Side-chain changes in a nanobody against a Flavobacterium TonB domain protein

The target was a Flavobacterium protein containing a TonB C-terminal domain. Its site combined a helical stretch, the loop after it, and strand residues running out to the end of the chain. The binder was a 120-residue nanobody, numbered here sequentially rather than by an antibody scheme. All structures and binding effects below are model predictions, and experiments might show otherwise.

Target sequence: MKNYLFLFLCLLTQNLFSQENVDKKALKKEYFTTAEIDVKPEFPGGGEKMYSFIAKNYKIPESKEKIIGKIYIVFIVETDGSILDVKITKDIGHGTGEEAIRVIKMFPKWKPGEKNGEKVRVQYQIPISIN

Starting nanobody: QVQLVETGGGLVQAGGSLRLSCAASGNIFRINQMGWFRQAPGKQRELVAAIYSDGSTEYADSVKGRFTISRDNTKGSVYLQMNSLKPEDTAVYYCAALALTRSGEWSLYWGRGTQVTVSS

Structure prediction before any mutation:
């Protein structure tokens, strides 16, 4: 009885492991970096327009200290141009990263990146410099 | 780096005029847009006026017809002519610029602000 139960549990874990791996692959979509693709994703009208949008909408948090530095944001540009998974990889503090996330989430749909003629998911990184 | 320096603020009676100036200096390759924001006590900072690289302008509804933004690309300067001033225009006015440095980096720059006080 112990040997058959152990074999049954191993088979169950093997099946669950296989199903979990399939589910993880199905849930975790591949994405490329901008260095791995043929056509980079693009904010409507280009990078200058992207920074103009940020400048218009970004509200520097109030602080007794002067806020100076760089905020690094990464996000995924989907194949339909939608913006997902916005994260801060480097922050100044004082709420500057949270405000950056708010503004990036307001982005219109981008022109998606392409590899071999196909639209692909691309991880994009931008800095926001405050001086 | 790049610095923004504001001038022209002060105290003025309602109905009066002021002209704000802001000059950008430093390691600038190109300025895309310049503008003015203001912050009144207890309020969030709001856009007042912007002027873009193509010459187009944008104004807050509350200042349309009274304020005029202009720029001098050769000096890297932006101006805000404020006419028919109201007590509601009392705020700290901040110059802002989006500029490309000679190292190839786009950055948002903010001035220190200049106080505008409009007395009734």
């Amino acid at each position: 009885m112990k040997n058959y139960l152990f074999l049954f549990l191993c088979l169950l874990t093997q099946n669950l492991f296989s199903q979990e791996n399939v589910d993880k692959k199905a849930l975790k979509k591949e994405y490329f970096t901008t260095a791995e693709i043929d056509v980079k994703p693009e904010f409507p009208g280009g990078g200058e327009k992207m920074y103009s949008f940020i400048a218009k909408n970004y509200k520097i948090p109030e602080s007794k200290e002067k806020i100076i530095g760089k905020i690094y944001i990464v996000f995924i540009v989907e194949t339909d141009g939608s913006i997902l998974d916005v994260k801060i990889t480097k922050d100044i503090g004082h709420g500057t990263g949270e405000e950056a996330i708010r503004v990036i989430k307001m982005f219109p749909k981008w022109k998606p990146g392409e590899k071999n003629g196909e639209k692909v998911r691309v991880q994009y990184q931008i800095p926001i410099s405050i001086n | 780096q790049v610095q923004l320096v504001e001038t022209g603020g002060g105290l003025v009676q309602a109905g009066g005029s002021l002209r704000l100036s802001c000059a950008a200096s430093g390691n600038i390759f190109r300025i895309n847009q310049m503008g003015w924001f203001r912050q009144a006590p207890g309020k969030q900072r709001e856009l007042v006026a912007a002027i873009y690289s193509d010459g187009s302008t944008e104004y807050a509804d509350s200042v349309k017809g009274r304020f005029t933004i202009s720029r001098d690309n050769t000096k890297g300067s932006v101006y805000l002519q404020m006419n028919s001033l109201k007590p509601e225009d009392t705020a700290v006015y901040y110059c802002a610029a989006l500029a490309l440095t000679r190292s190839g980096e786009w950055s948002l720059y903010w001035g220190r602000g200049t106080q505008v006080t409009v007395s009734s």

At the start, the nanobody's CDR1 lay against target helix residues E48 and S52, and E58 in CDR2 formed a salt bridge with target K56. CDR3 covered target Y51 and A55 and reached the strand at S129, while framework W110 rested on target I60. Every change below was made in the nanobody.

The first candidate, S107I in CDR3, was predicted to boost binding greatly. Serine had only grazed target S129 and N131, whereas isoleucine settled against S129. The larger nonpolar side chain probably covered the strand more fully, outweighing the loss of a hydrogen bond from binder N32 to target S52. This became the running best.

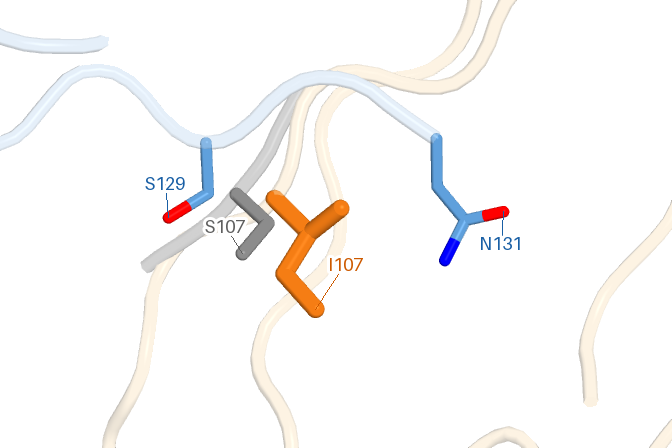
S107I beside target S129 and N131, with the old side chain in gray, the new one in orange and target residues in blue. Here and below, any dashes link polar atoms that lie close in one sampled model; only those that persist from model to model count as bonds in the text.

With Y52E in CDR2, the modelled interaction got much stronger. The tyrosine had scarcely reached target S52 and K56, but glutamate hydrogen-bonded to S52, and its charge may have suited the nearby lysine. Framework F37 also came against target K56, although binder Q33 and W110 lost hydrogen bonds to target S52 and N131, respectively. The change was carried forward.

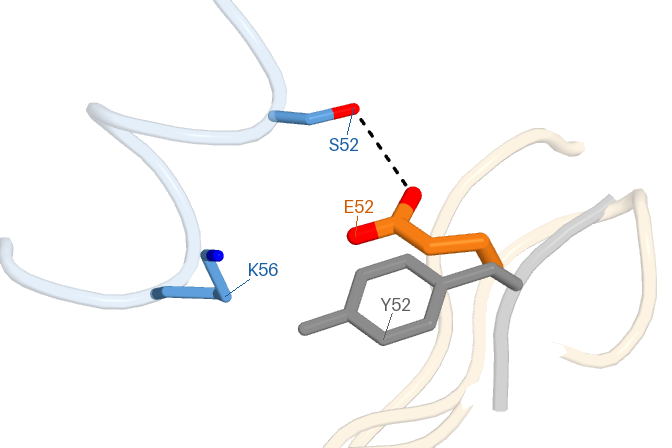
Y52E with target S52 and K56.

L108N in CDR3 was predicted to be strongly deleterious and was dropped. Leucine had rested on target A55 while its backbone hydrogen-bonded to the backbone of target S129 and N131. With asparagine, the nanobody could not be placed reliably. Since asparagine has the same backbone groups, the nonpolar side chain may be what holds that pairing in position.

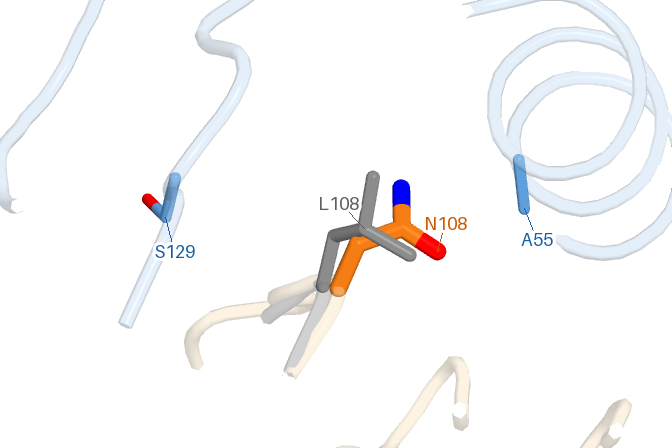
L108N, laid onto the earlier design's pose, with target A55 and S129.

A candidate combining A50M and S53N in CDR2 with Y109I in CDR3 was far inferior by the score. Alanine had fitted against target K56, yet the longer methionine only brushed A55 and K56. Position 53 lost its faint touch on target E48, and isoleucine hardly reached target N131, where tyrosine had lain. Binder E52 also lost its hydrogen bond, and L98 left target A55. No single change could be blamed, and none was kept.

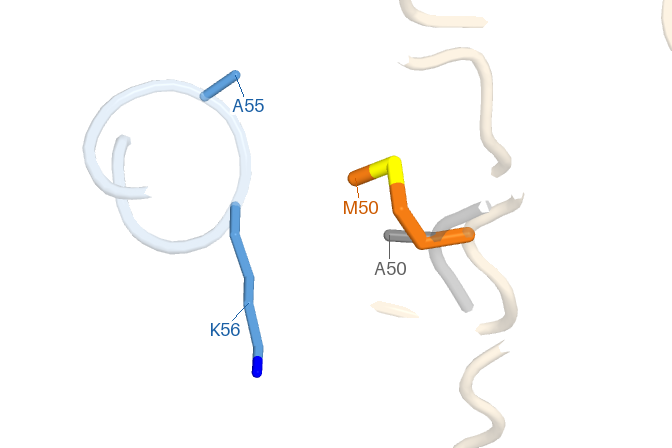
A50M with target A55 and K56.

Q33Y in CDR1 was predicted to diminish binding. Glutamine had leaned on target K56 and hydrogen-bonded to the backbone of S52 and K56, while tyrosine offered only surface contact with A55 and K56. Binder L98 again left target A55. New salt bridges from binder E52 to target K49 and K56, and a restored backbone bond at W110, apparently did not compensate. Glutamine stayed.

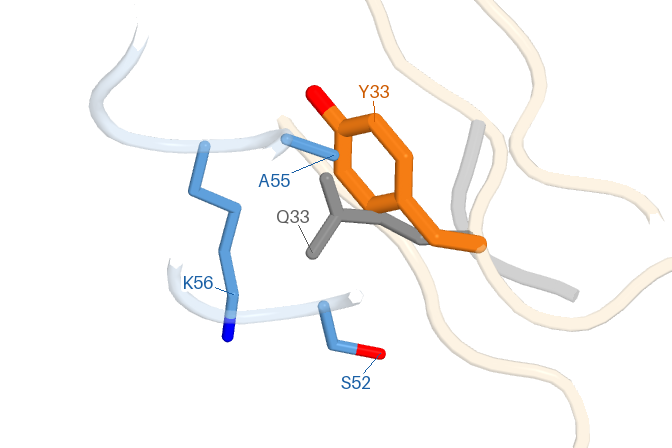
Q33Y with target S52, A55 and K56.

When Q33F was joined by L98M and I107S in CDR3, the modelled interaction got much weaker. Phenylalanine covered target S52, A55 and K56 but could not form glutamine's hydrogen bonds. Methionine kept leucine's contacts with target Y51 and A55, and serine touched S129 without reaching N131, as isoleucine by now did. Binder E52 and D54 gained salt bridges to target K56 and K49, respectively. The rejected set both undid an earlier gain and put a ring at 33, so it said little about methionine.

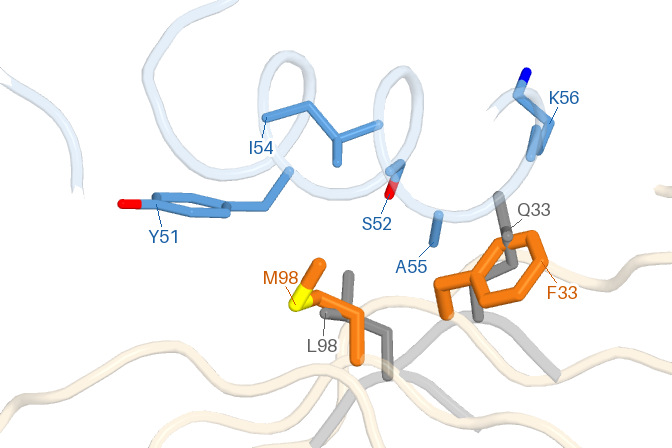
Q33F and L98M with target Y51, S52, A55 and K56.

R30D and N32V in CDR1, together with Y109S, were predicted to be neutral. Aspartate gave up arginine's salt bridge to target E48, valine replaced a hydrogen bond to E48 with nonpolar contact, and serine hydrogen-bonded to target N131 instead of lying against it. Binder I107 left target S129, while framework R45 and W110 gained contact with target I60 and Y58, respectively. Losses and gains may have cancelled, and the running best stood.

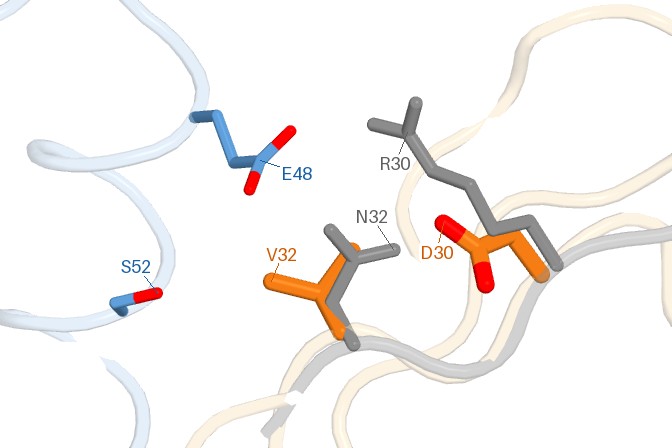
R30D and N32V with target E48 and S52.

The candidate I107L was inferior by the score and was set aside. Leucine kept the contact with target S129 but lost N131, although binder R45 and W110 again met the target loop. Isoleucine branches closer to the backbone, which may have suited this strand contact somewhat better.

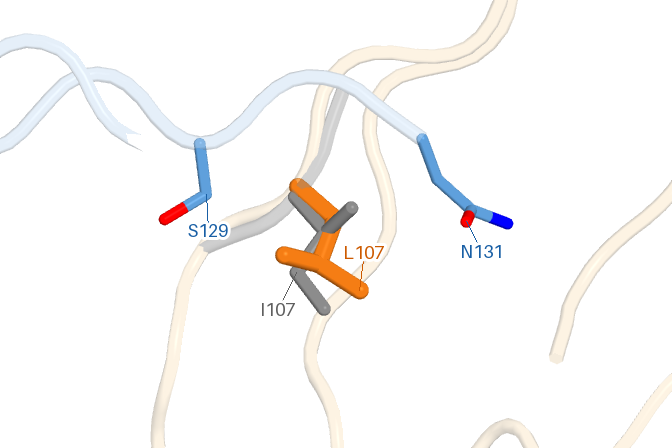
I107L with target S129 and N131.

L108I left predicted binding about the same and was not adopted. Like leucine, isoleucine sat on target A55 and preserved the backbone pairing with S129 and N131. Binder W110 gained a backbone bond to N131, while L98 slipped off A55. Set beside the asparagine result, this suggested that nonpolar character mattered more at 108 than exact shape.

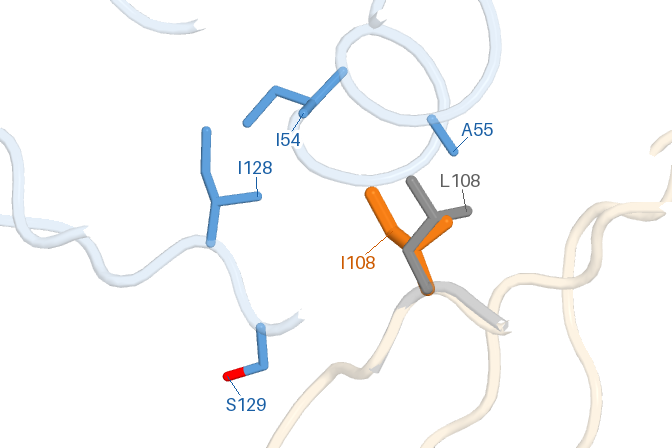
L108I with target I54, A55, I128 and S129.

I107K was predicted to diminish binding sharply and was discarded. Isoleucine's contacts with target S129 and N131 gave way to a complex with no dependable arrangement. A flexible, charged side chain was probably a poor substitute for a compact nonpolar one against this strand.

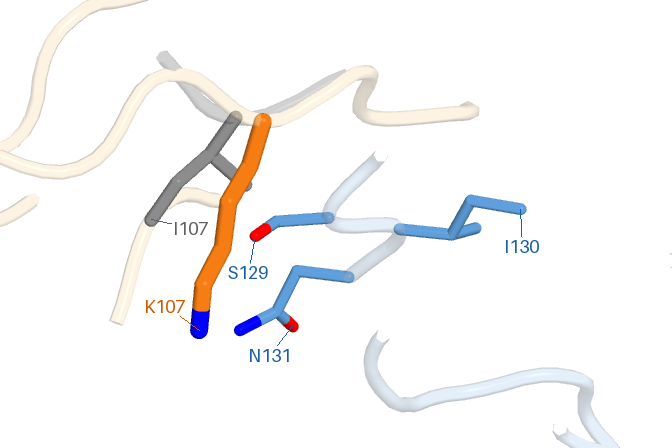
I107K, laid onto the earlier design's pose, with target S129, I130 and N131.

A candidate carrying N32I, W106F and Y109F was superior by the score. Isoleucine traded asparagine's hydrogen bond to target E48 for nonpolar contact with that residue. In CDR3, F106 kept tryptophan's contacts with target E48 and Y51, and F109 kept tyrosine's with N131. Binder W110 also gained target Y58. Shedding polar groups may have made these surfaces easier to bury, but the credit could not be divided. All three changes entered the running best.

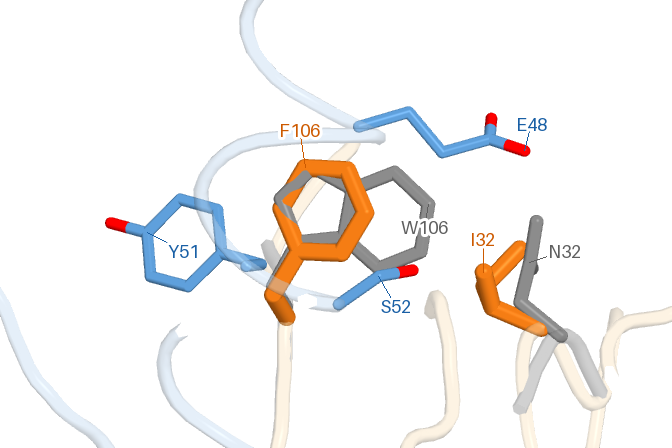
W106F and N32I with target E48, Y51 and S52.

After F106L, the modelled interaction got far weaker. The ring had lain against target E48 and Y51, and with leucine no trustworthy placement emerged. Both tryptophan and phenylalanine had served here, which suggested a need for a broad aromatic face beside the target's tyrosine. Phenylalanine was retained.

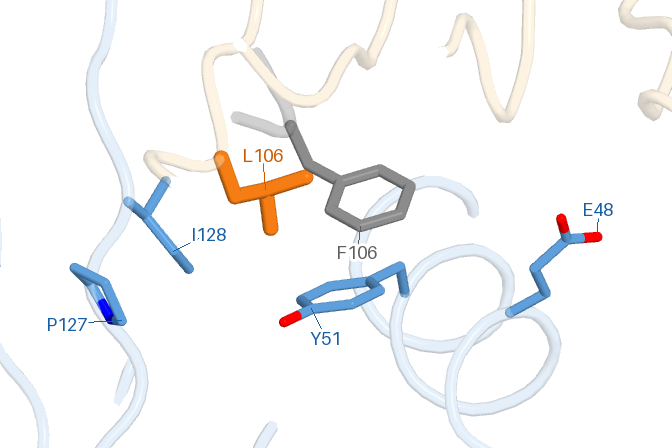
F106L with target E48, Y51, P127 and I128.

E58Q in CDR2 was predicted to be neutral. Glutamate had lain along target K56 and formed a salt bridge with it, whereas glutamine made a hydrogen bond to the same lysine. An uncharged polar partner seemed to suffice, but the running best kept its glutamate.

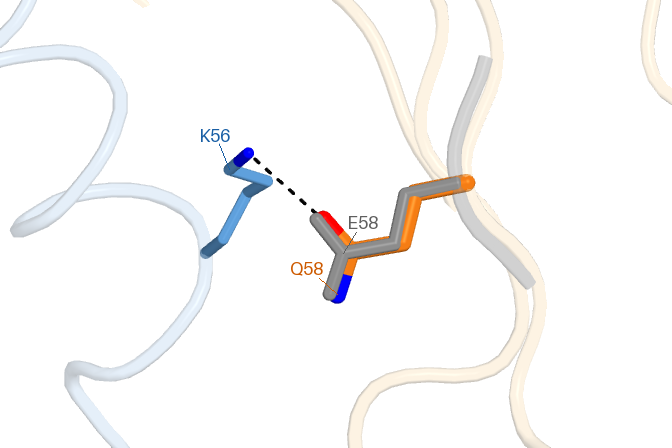
E58Q with target K56.

Together, A50N, E52D and F106L were predicted to be highly deleterious. The original residues had contacted target K56, S52 and the E48 and Y51 patch, respectively, but the discarded variant had no reliable binding geometry. Because F106L had done as much alone, nothing could be concluded about the CDR2 changes.

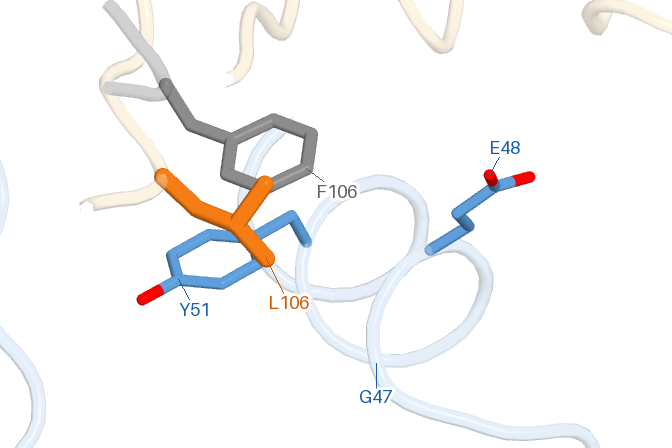
F106L with target G47, E48 and Y51.

F106V proved far inferior by the score and was not kept. Valine still touched target Y51 but no longer reached E48, and binder W110 lost target Y58 and I130, although Q33 gained contact with S52. As with leucine, an aliphatic side chain seemed unable to replace the ring, and the effect extended along the interface.

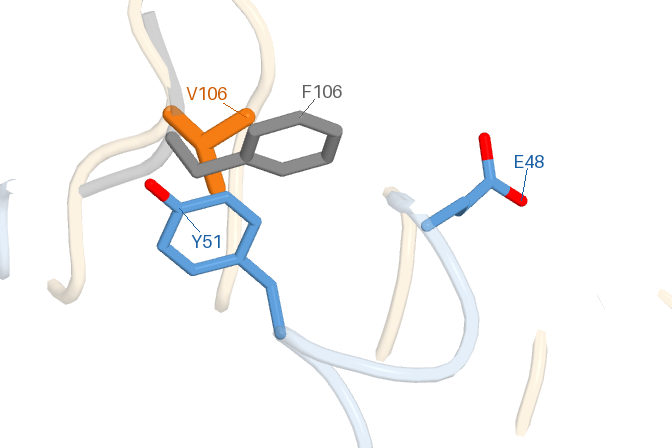
F106V with target E48 and Y51.

I107L, tried on the updated running best, was predicted to be neutral and was not adopted. Leucine again held target S129 and lost N131. The contacts did not explain why the same change had been costly before, so any preference for isoleucine appeared to depend on the surrounding sequence.

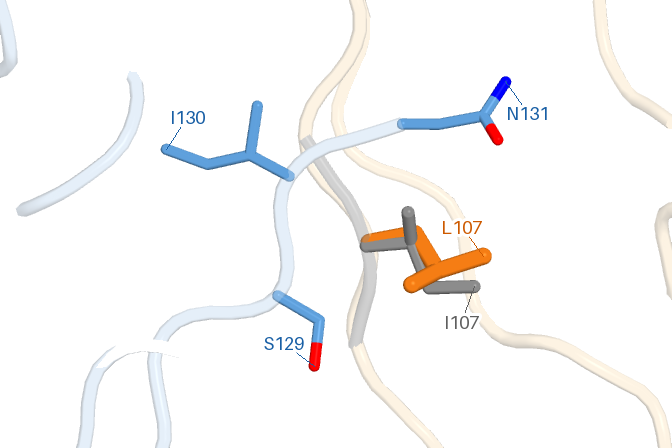
I107L with target S129, I130 and N131.

With R30K, the modelled interaction was essentially unchanged. Arginine's salt bridge to target E48 dwindled to a glancing contact with lysine. In keeping with the earlier candidate containing R30D, this bridge seemed to contribute little. Arginine remained in place.

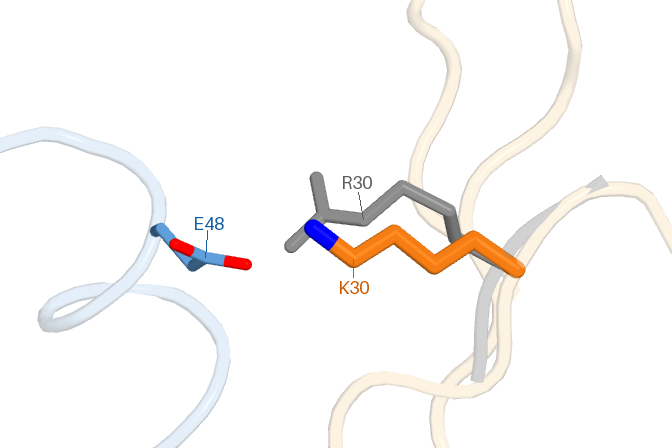
R30K with target E48.

The combination of E58T, F106L and F109Y was predicted to diminish binding severely. The replaced residues had engaged target K56, the E48 and Y51 patch, and N131, respectively, and the variant could not be positioned with confidence. F106L was again enough to account for this, leaving the other changes unresolved. The running best stood.

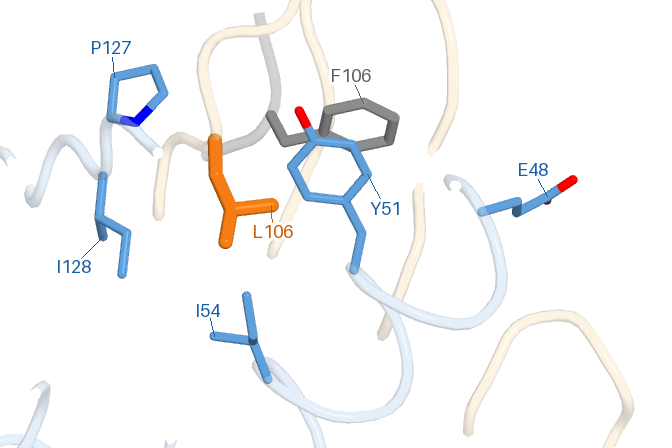
F106L with target E48, Y51, I54, P127 and I128.

The best design overall carried N32I, Y52E, W106F, S107I and Y109F. It was far superior to the starting nanobody by the score, and its interface was predicted with confidence.

Final nanobody: QVQLVETGGGLVQAGGSLRLSCAASGNIFRIIQMGWFRQAPGKQRELVAAIESDGSTEYADSVKGRFTISRDNTKGSVYLQMNSLKPEDTAVYYCAALALTRSGEFILFWGRGTQVTVSS

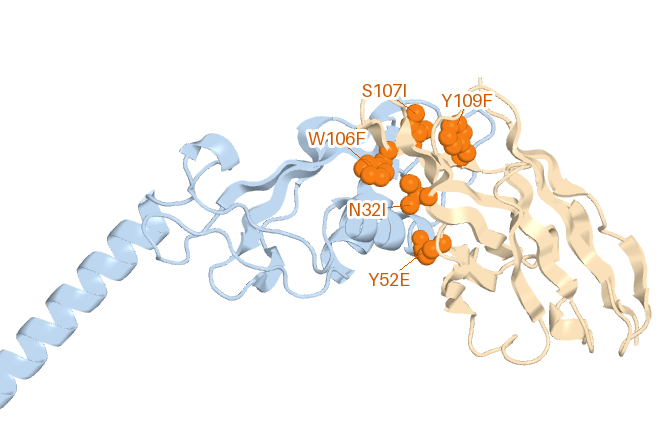
The whole final complex, with the target in pale blue, the binder in pale orange and the side chains that differ from the start as orange spheres.

The predictions favored a CDR3 that spanned the target's helix and terminal strand with nonpolar side chains. Binder position 106 called for an aromatic ring against target E48 and Y51. Position 107 did best with isoleucine against target S129 and N131, with leucine matching it in one background. Position 108 accepted leucine or isoleucine over target A55, with its backbone paired to the strand. Along the helix, the predictions favored glutamine at binder 33 for hydrogen bonding to the target backbone, and glutamate at binder 52 facing target S52.

Other positions appeared more forgiving. Binder 58 could meet target K56 with glutamate or glutamine, and the salt bridge from binder 30 seemed dispensable. Isoleucine at 32 and phenylalanine at 109 were favored only as part of a set. The changes to avoid, on these predictions, were leucine or valine at 106, lysine or a return to serine at 107, asparagine at 108 and an aromatic ring at 33.